Biochemist: The target is a UTRA domain-containing protein from Aureibacillus halotolerans, with this sequence: MAGSHQLCNASVADAIELQEKDSVVVLHRLRTGNREPVVFSVNYFPLELIKDPHLFDAFTGSLLGFIERHLQTSIVFADTEITVPNAQDPFLSRLFASPSLPIMLLQQVHDNAFNTPLFYSLDYVRNDIFTFHLRRSRG

The starting design is a 67-residue minibinder: MKVRQKWNKDGTLTVTLTVPDGDKERTATKILNLKDEKYKDADFVVVEFDIPVGGRLLRIVLVLPLY

Here is the predicted structure of the unmutated complex.
């Protein structure tokens, strides 16, 4: 679970106030329940902000706590857009071997108390855990 | 559909769900006490909302990673 240096695409750049091809460090996290994958997360940190492309080699515990200690700032908000990932999304195979499983995508921007973006996350979540139910009310 | 999470200084997490309803937006809010022992070492939390959209109650279940 080591971070990797990459150049950000337009979507990541727009989300966290970078320019396309600015350097980011990308951290992947797989979250399991009962030994099964439940959430696969892709986290993008501006390299100019974190300063150390190897920061996550020492990572333990809470990611939010780790980043807050490193940056000396509080992470106060996360703003999330919930969508369905593209069928061709390369991260789908990281969560499941079968392309037929329904997966929801949470696109999240984490901000400090001043709504300054700190990092961007893509969370791929199994849809069999994340459901919508319709309940009719007679009006 | 949009979600805003706010980590409050008292150790609670405010989760606000916003769902479009035609030209309007509907919101629902839950507050989780993250100091509760059930969240110790948890990797995610499941949050349920009942929210009126289009004259119906829509139940939405979110799985939110705990970082």
């Amino acid at each position: 679970m080591a971070g990797s240096h990459q150049l950000c695409n337009a979507s990541v750049a727009d989300a966290i106030e970078l320019q396309e091809k600015d350097s980011v460090v990308v951290l992947h996290r797989l979250r399991t329940g009962n030994r099964e994958p439940v959430v696969f997360s892709v986290n993008y940190f501006p390299l100019e902000l974190i300063k150390d492309p190897h920061l996550f080699d020492a990572f333990t515990g809470s990611l939010l706590g780790f980043i807050e200690r490193h940056l000396q700032t509080s992470i106060v908000f996360a703003d999330t857009e919930i969508t369905v990932p593209n069928a061709q999304d390369p991260f789908l195979s990281r969560l499941f071997a079968s392309p037929s499983l329904p997966i929801m995508l949470l696109q999240q921007v984490h901000d400090n108390a001043f709504n300054t973006p700190l990092f961007y996350s893509l969370d791929y979540v199994r849809n069999d855990i994340f459901t919508f139910h319709l309940r009719r009310s007679r009006g | 559909m949009k979600v805003r999470q706010k980590w409050n200084k008292d150790g609670t997490l405010t989760v606000t769900l916003t769902v479009p309803d035609g030209d309007k937006e509907r919101t629902a809010t839950k507050i989780l006490n993250l100091k509760d022992e059930k969240y110790k070492d948890a990797d995610f939390v499941v949050v349920e909302f009942d929210i009126p959209v289009g004259g119906r109650l829509l139940r939405i279940v979110l799985v939110l990673p705990l970082y």

Where do they meet?

Structural biologist: The binder's first strand pairs with the target strand running from V76 to I82. Its fifth strand lies along target F130 to R135, a loop and its fourth strand meet target R31 and V38, and its tail reaches target S62 to L64. Every structure and binding effect here, however plausible, is computed rather than measured.

Biochemist: What happens with V3->D and I60->M in the binder?

Structural biologist: Predicted affinity is about the same, so the starting design remains the running best. In the first strand, D3 keeps the backbone hydrogen bond to target T80 and trades valine's packing against target I82 for packing and another hydrogen bond with T80, which may compensate. In the fifth strand, M60 loses the contact with target F132. Binder Q5 also gives up its hydrogen bond to target Q108.

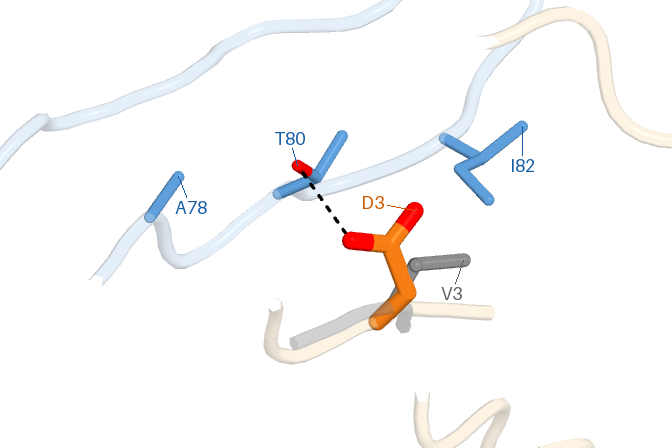
V3->D, with the old side chain gray, the new one orange, and target A78, T80 and I82 blue. These views use one predicted model apiece and draw its polar contacts as dashes; the text follows the consensus of the predictions, so the two can differ.

Biochemist: And Q5->I with I60->F?

Structural biologist: That pair is predicted to weaken binding. Q5, in the first strand, pairs with target A78 and hydrogen-bonds to target Q108. Isoleucine is branched near the backbone and has no polar tip, so it may fit poorly. But the variant cannot be placed reliably on the target, and either change could be responsible.

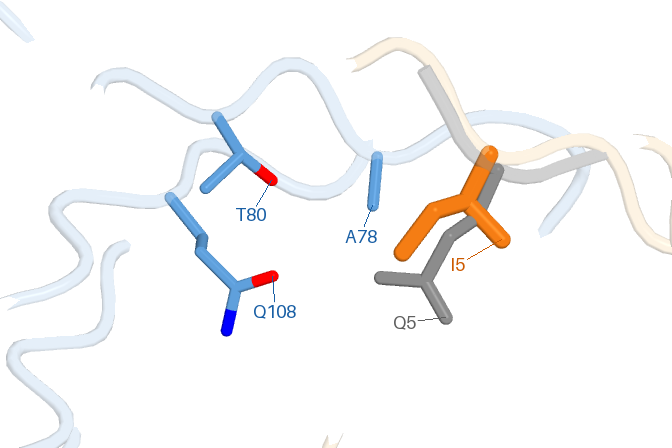
Q5->I, shown with target A78, T80 and Q108.

Biochemist: What does L57->S do?

Structural biologist: It is predicted to be tolerated, without a gain, and is not kept. L57, in the fifth strand, pairs with target R135 through the backbone and rests against it, whereas serine only grazes target H133. The leucine's contacts apparently contribute little.

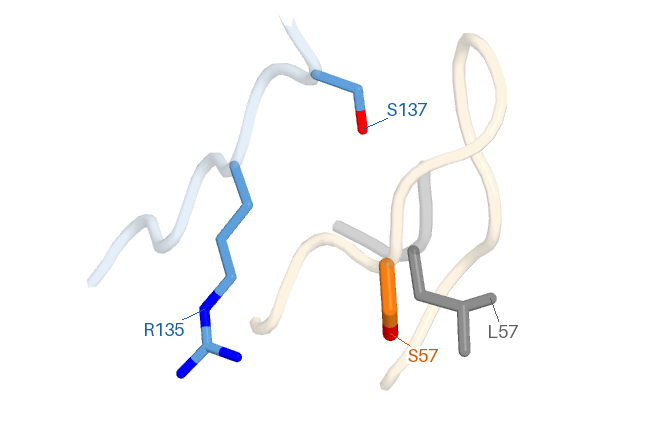
L57->S near target R135 and S137.

Biochemist: How about R59->S, in the same strand?

Structural biologist: Predicted affinity hardly moves. R59 lies against target H133 and shares a backbone hydrogen bond with it, but sits near the positive charge of target R135. Serine just brushes target L134. Relief from repulsion may offset the lost contacts.

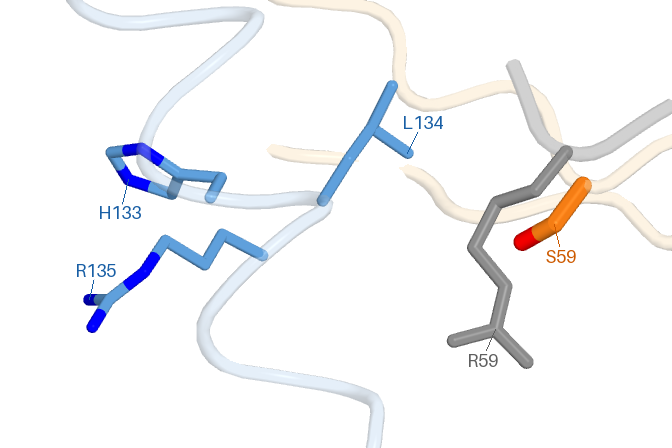
R59->S beside target H133, L134 and R135.

Biochemist: Suppose the changes are P52->R and I60->R.

Structural biologist: The calculation has no real preference, so the running best stands. Position 52, in the fourth strand, has no stable target contact as either residue. R60 loses isoleucine's packing against target F132, as methionine does, which suggests that contact is dispensable.

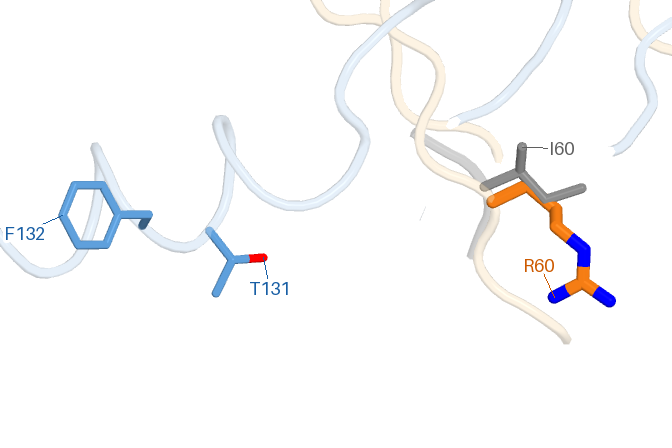
I60->R with target T131 and F132.

Biochemist: What about R59->P?

Structural biologist: This is predicted to strengthen binding, and the variant becomes the running best. Proline gives up the contacts with target H133 and settles against target L134. Serine also removes the charge near target R135, so that alone is unlikely to explain the gain. The ring's nonpolar packing, or its restraint of the backbone, may make the difference.

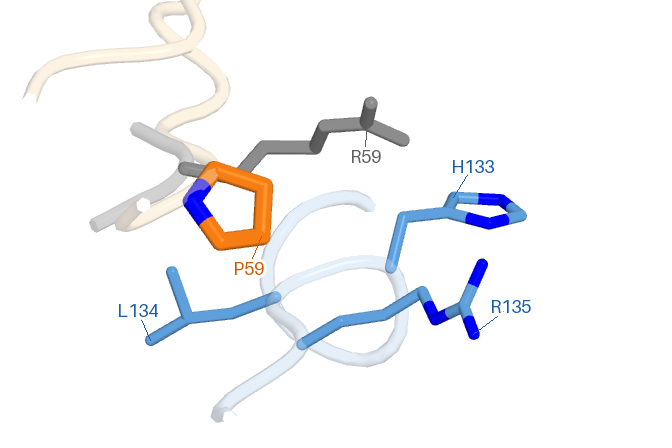
R59->P alongside target H133, L134 and R135.

Biochemist: With P59 in place, how do R4->L, K6->M and L62->E fare?

Structural biologist: Predicted affinity is far lower. In the running best, R4 forms a salt bridge with target D79 and a hydrogen bond to target N115. Both R4 and K6 lie against target F77, K6 also meets target V76, and L62 skims target I82. The variant has no dependable placement. Losing the salt bridge or putting a carboxylate near nonpolar I82 could hurt, but the effects cannot be separated.

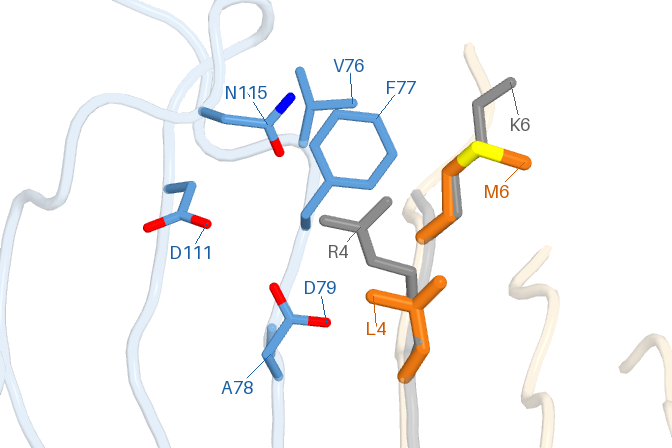
R4->L and K6->M laid onto the earlier design's pose, with target V76, F77, D79 and N115.

Biochemist: And F44->L, I60->F and L62->S together?

Structural biologist: They are strongly disfavored by the calculation. In the fourth strand, position 44 shifts from target V38 to V39 while retaining target F130. Position 60 still has no lasting contact, and 62 still only skims target I82. Elsewhere, binder D43 loses target R31 and binder V63 loses target V125, though new contacts appear, including a salt bridge from binder R4 to target D111. The binder may be seated less well, but no single change can be blamed.

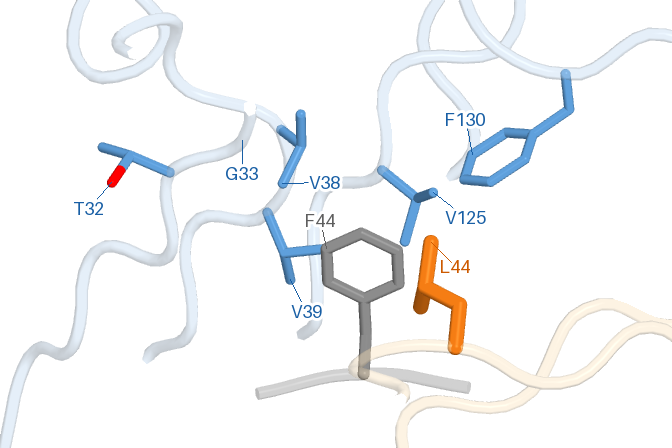
F44->L among target V38, V39, V125 and F130.

Biochemist: What comes of V3->N, V63->F and L66->N?

Structural biologist: The combination is predicted to be very damaging. Beforehand, V3 touches target I82, V63 nestles against target V125 and F130, and L66 in the tail lightly meets target R31. Phenylalanine might crowd the valine's space, and the asparagines remove nonpolar surface. Without a trustworthy model of the bound variant, those remain guesses.

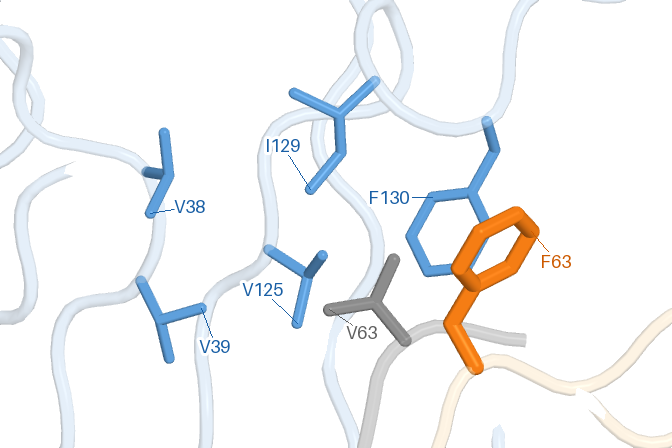
V63->F with target V38, V39, V125, I129 and F130.

Biochemist: How do K9->D and Y67->Q compare?

Structural biologist: Predicted affinity is higher, and both changes join the running best. At the tail's end, Y67 lies against target L63, L64 and H110 and hydrogen-bonds to target S62, Q108, S121 and D123. Q67 instead rests on S62 and makes backbone hydrogen bonds to target R29 and R31. Loop position 9 has no stable contact either way, and binder R4 loses its bond to target N115. These contacts do not clearly explain the gain, which could come from either change.

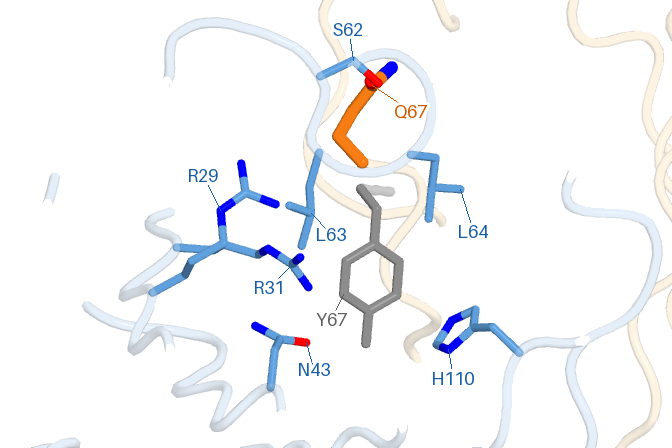
Y67->Q amid target R29, R31, S62, L63, L64 and H110.

Biochemist: What follows from Q5->I and W7->L?

Structural biologist: They are predicted to weaken binding greatly. W7, in the first strand, pairs with target V76 and spreads across target L64, V76, F77 and A78. Leucine offers less surface, while isoleucine lacks the amide with which Q5 can reach target Q108. Both could matter, though no reliable bound arrangement emerges.

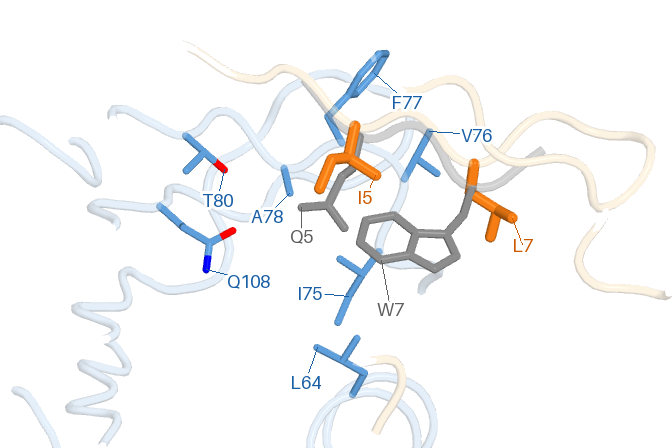
W7->L and Q5->I near target L64, V76, F77, A78 and Q108.

Biochemist: And W7->F alone?

Structural biologist: The calculation disfavors it. Phenylalanine retains the backbone bond to target V76 and the contact with target L64, but no longer packs against V76, F77 or A78. The tail also shifts, with binder L66 replacing Q67 in bonding to target R31. The smaller, wholly nonpolar ring may suit this patch less well.

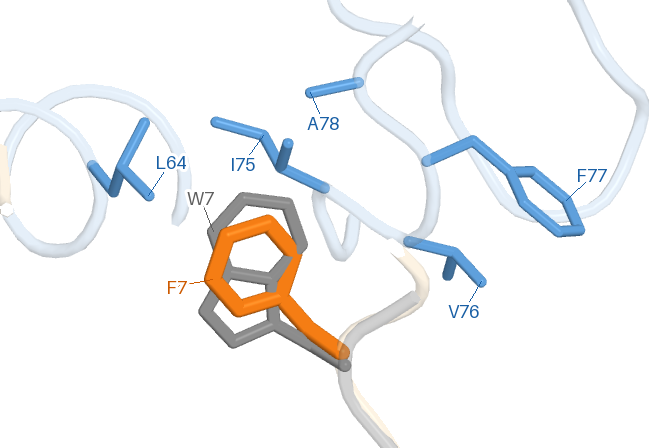
W7->F beside target L64, I75, V76, F77 and A78.

Biochemist: What if W7->F comes with Q5->H and T12->S?

Structural biologist: Predicted affinity is much lower, and the variant's position on the target is uncertain. T12, in the second strand, has no regular target contact. The larger penalty than with F7 alone may therefore reflect disturbing Q5 beside target A78 and Q108, although an effect of S12 on the fold is possible.

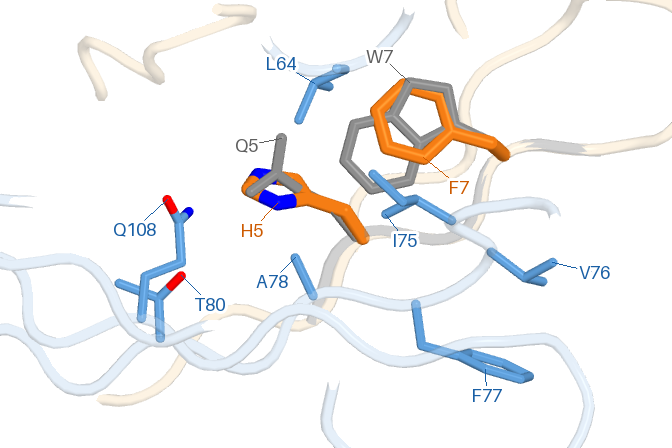
W7->F and Q5->H with target L64, V76, A78, T80 and Q108.

Biochemist: How about R4->H, W7->Y and Q67->P?

Structural biologist: This set is predicted to be advantageous, and all three changes carry forward. H4 stays against target F77 and replaces the salt bridge to target D79 with a hydrogen bond. Y7 keeps target L64 and V76 but loses F77 and A78. P67 leaves target R29 and R31, makes backbone hydrogen bonds with target S62 and L63, and tucks against target L64 and I75, a nonpolar patch suited to its ring. Binder Q5 adds a bond to target T80, and binder P65 gains target V39 and V125. A better-seated tail is plausible, but this variant isolates no change.

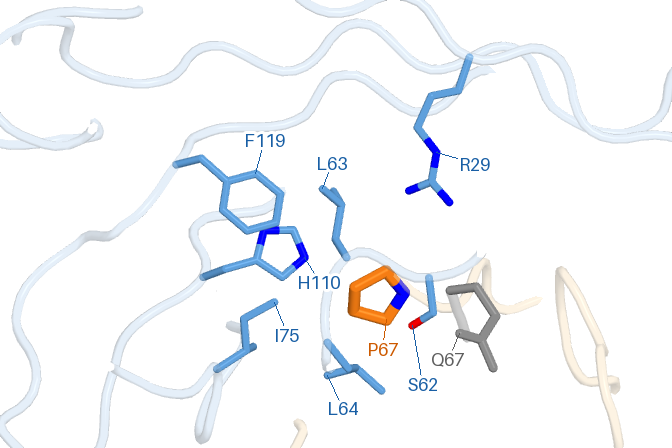
Q67->P among target R29, S62, L63, L64 and I75.

Biochemist: From there, what do Y7->F and P67->Q do?

Structural biologist: Together they are predicted to weaken binding sharply. F7 keeps tyrosine's contacts with target L64 and V76. Q67 exchanges all of proline's contacts for a hydrogen bond to target R29, and binder Q5 loses its bond to target T80. That points toward the tail, without excluding a role for the missing hydroxyl.

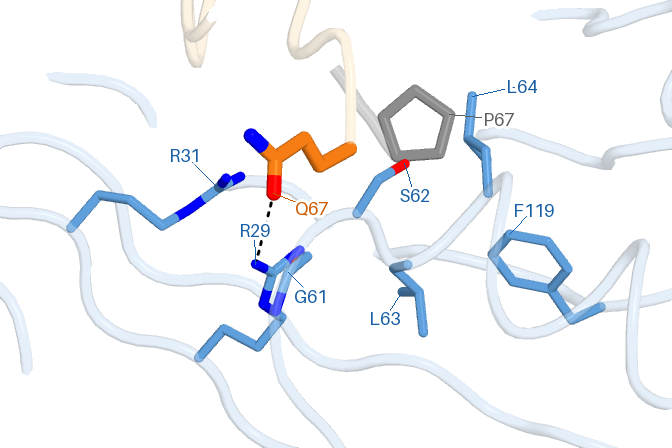
P67->Q with target R29, R31, S62, L63 and L64.

Biochemist: And P67->Q by itself?

Structural biologist: It is heavily disfavored by the calculation, so the proline matters even with Y7 present. Glutamine retains target L63 and L64 and reaches target R29 and H110, but loses S62 and I75. The bond from binder Q5 to target T80 goes too, as does binder P65's packing against target V125. Proline's rigidity may organize the neighboring interface.

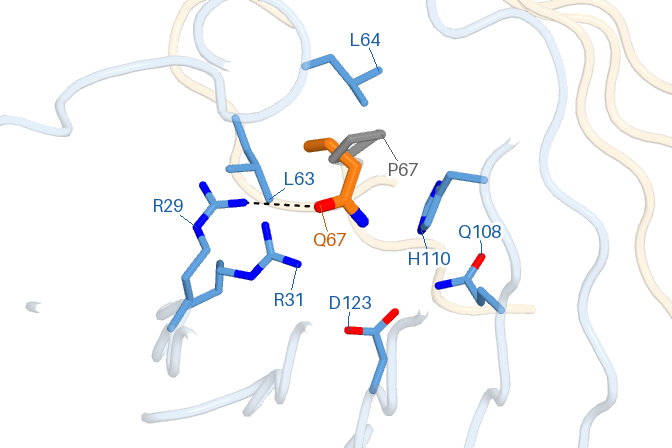
P67->Q near target R29, L63, L64 and H110.

Biochemist: What is the effect of F44->M and L62->I?

Structural biologist: They are predicted to be tolerated, leaving the running best unchanged. Flexible methionine keeps phenylalanine's contact with target V38 and adds V39. I62 remains peripheral, grazing target I82 and I129 instead of I82 and F130. Preserving nonpolar character seems sufficient for this pair.

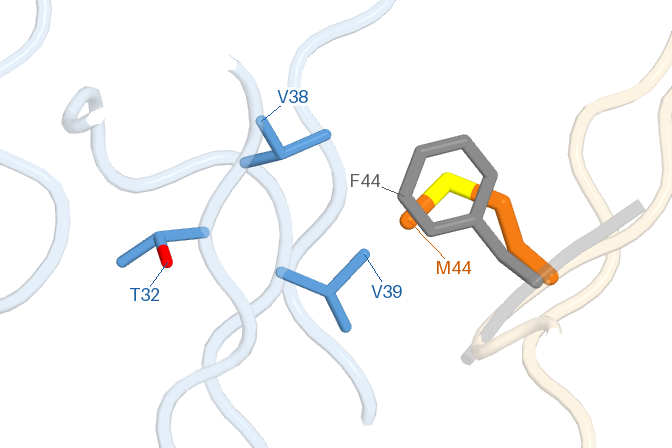
F44->M beside target T32, V38 and V39.

Biochemist: And Q5->H with K6->E?

Structural biologist: Predicted affinity falls steeply. H5 preserves the pairing and packing with target A78 but loses the hydrogen bonds to target T80 and Q108. E6 rests against target F77 as lysine does, with the charge reversed. In the tail, P65 loses target V125 and P67 loses target I75. Histidine may be unable to mimic glutamine's amide here, though the charge reversal could also contribute.

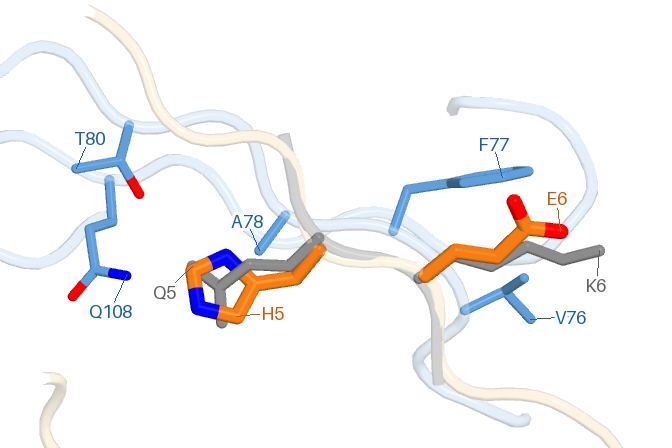
Q5->H and K6->E with target V76, F77, A78, T80 and Q108.

Biochemist: Which design is best overall?

Structural biologist: The one carrying R4->H, W7->Y, K9->D, R59->P and Y67->P relative to the start. It is strongly favored over the starting design by the calculation, and its interface is modelled with confidence. Its sequence is: MKVHQKYNDDGTLTVTLTVPDGDKERTATKILNLKDEKYKDADFVVVEFDIPVGGRLLPIVLVLPLP

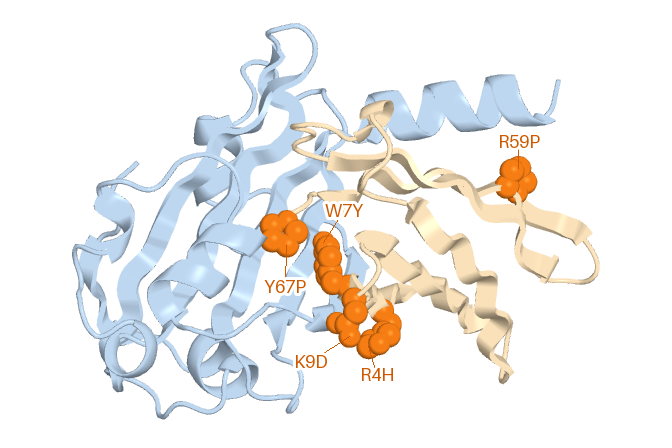
The final complex, with the target pale blue, the binder pale orange and side chains that differ from the start as orange spheres.

Biochemist: So what does this target want from a binder?

Structural biologist: The predictions favor a strand that pairs with target V76 to I82 through binder positions 1, 3, 5 and 7. They favor glutamine at 5, reaching target T80 and Q108, and a large aromatic with a polar group, tryptophan or tyrosine, at 7 against target L64 and V76. At 4, the favored designs offer target D79 a polar partner, arginine or histidine.

They also favor proline at 59 and a compact, nonpolar end to the chain, with binder V63 and P65 against target V125 and P67 against target L64 and I75. Phenylalanine or methionine at 44 covers target V38, while 57 and 60 look more permissive.

The clearest changes to avoid are W7->F and P67->Q, each disfavored alone. Replacing Q5, enlarging V63 or making 62 polar also looks risky, though that evidence comes only from combined changes.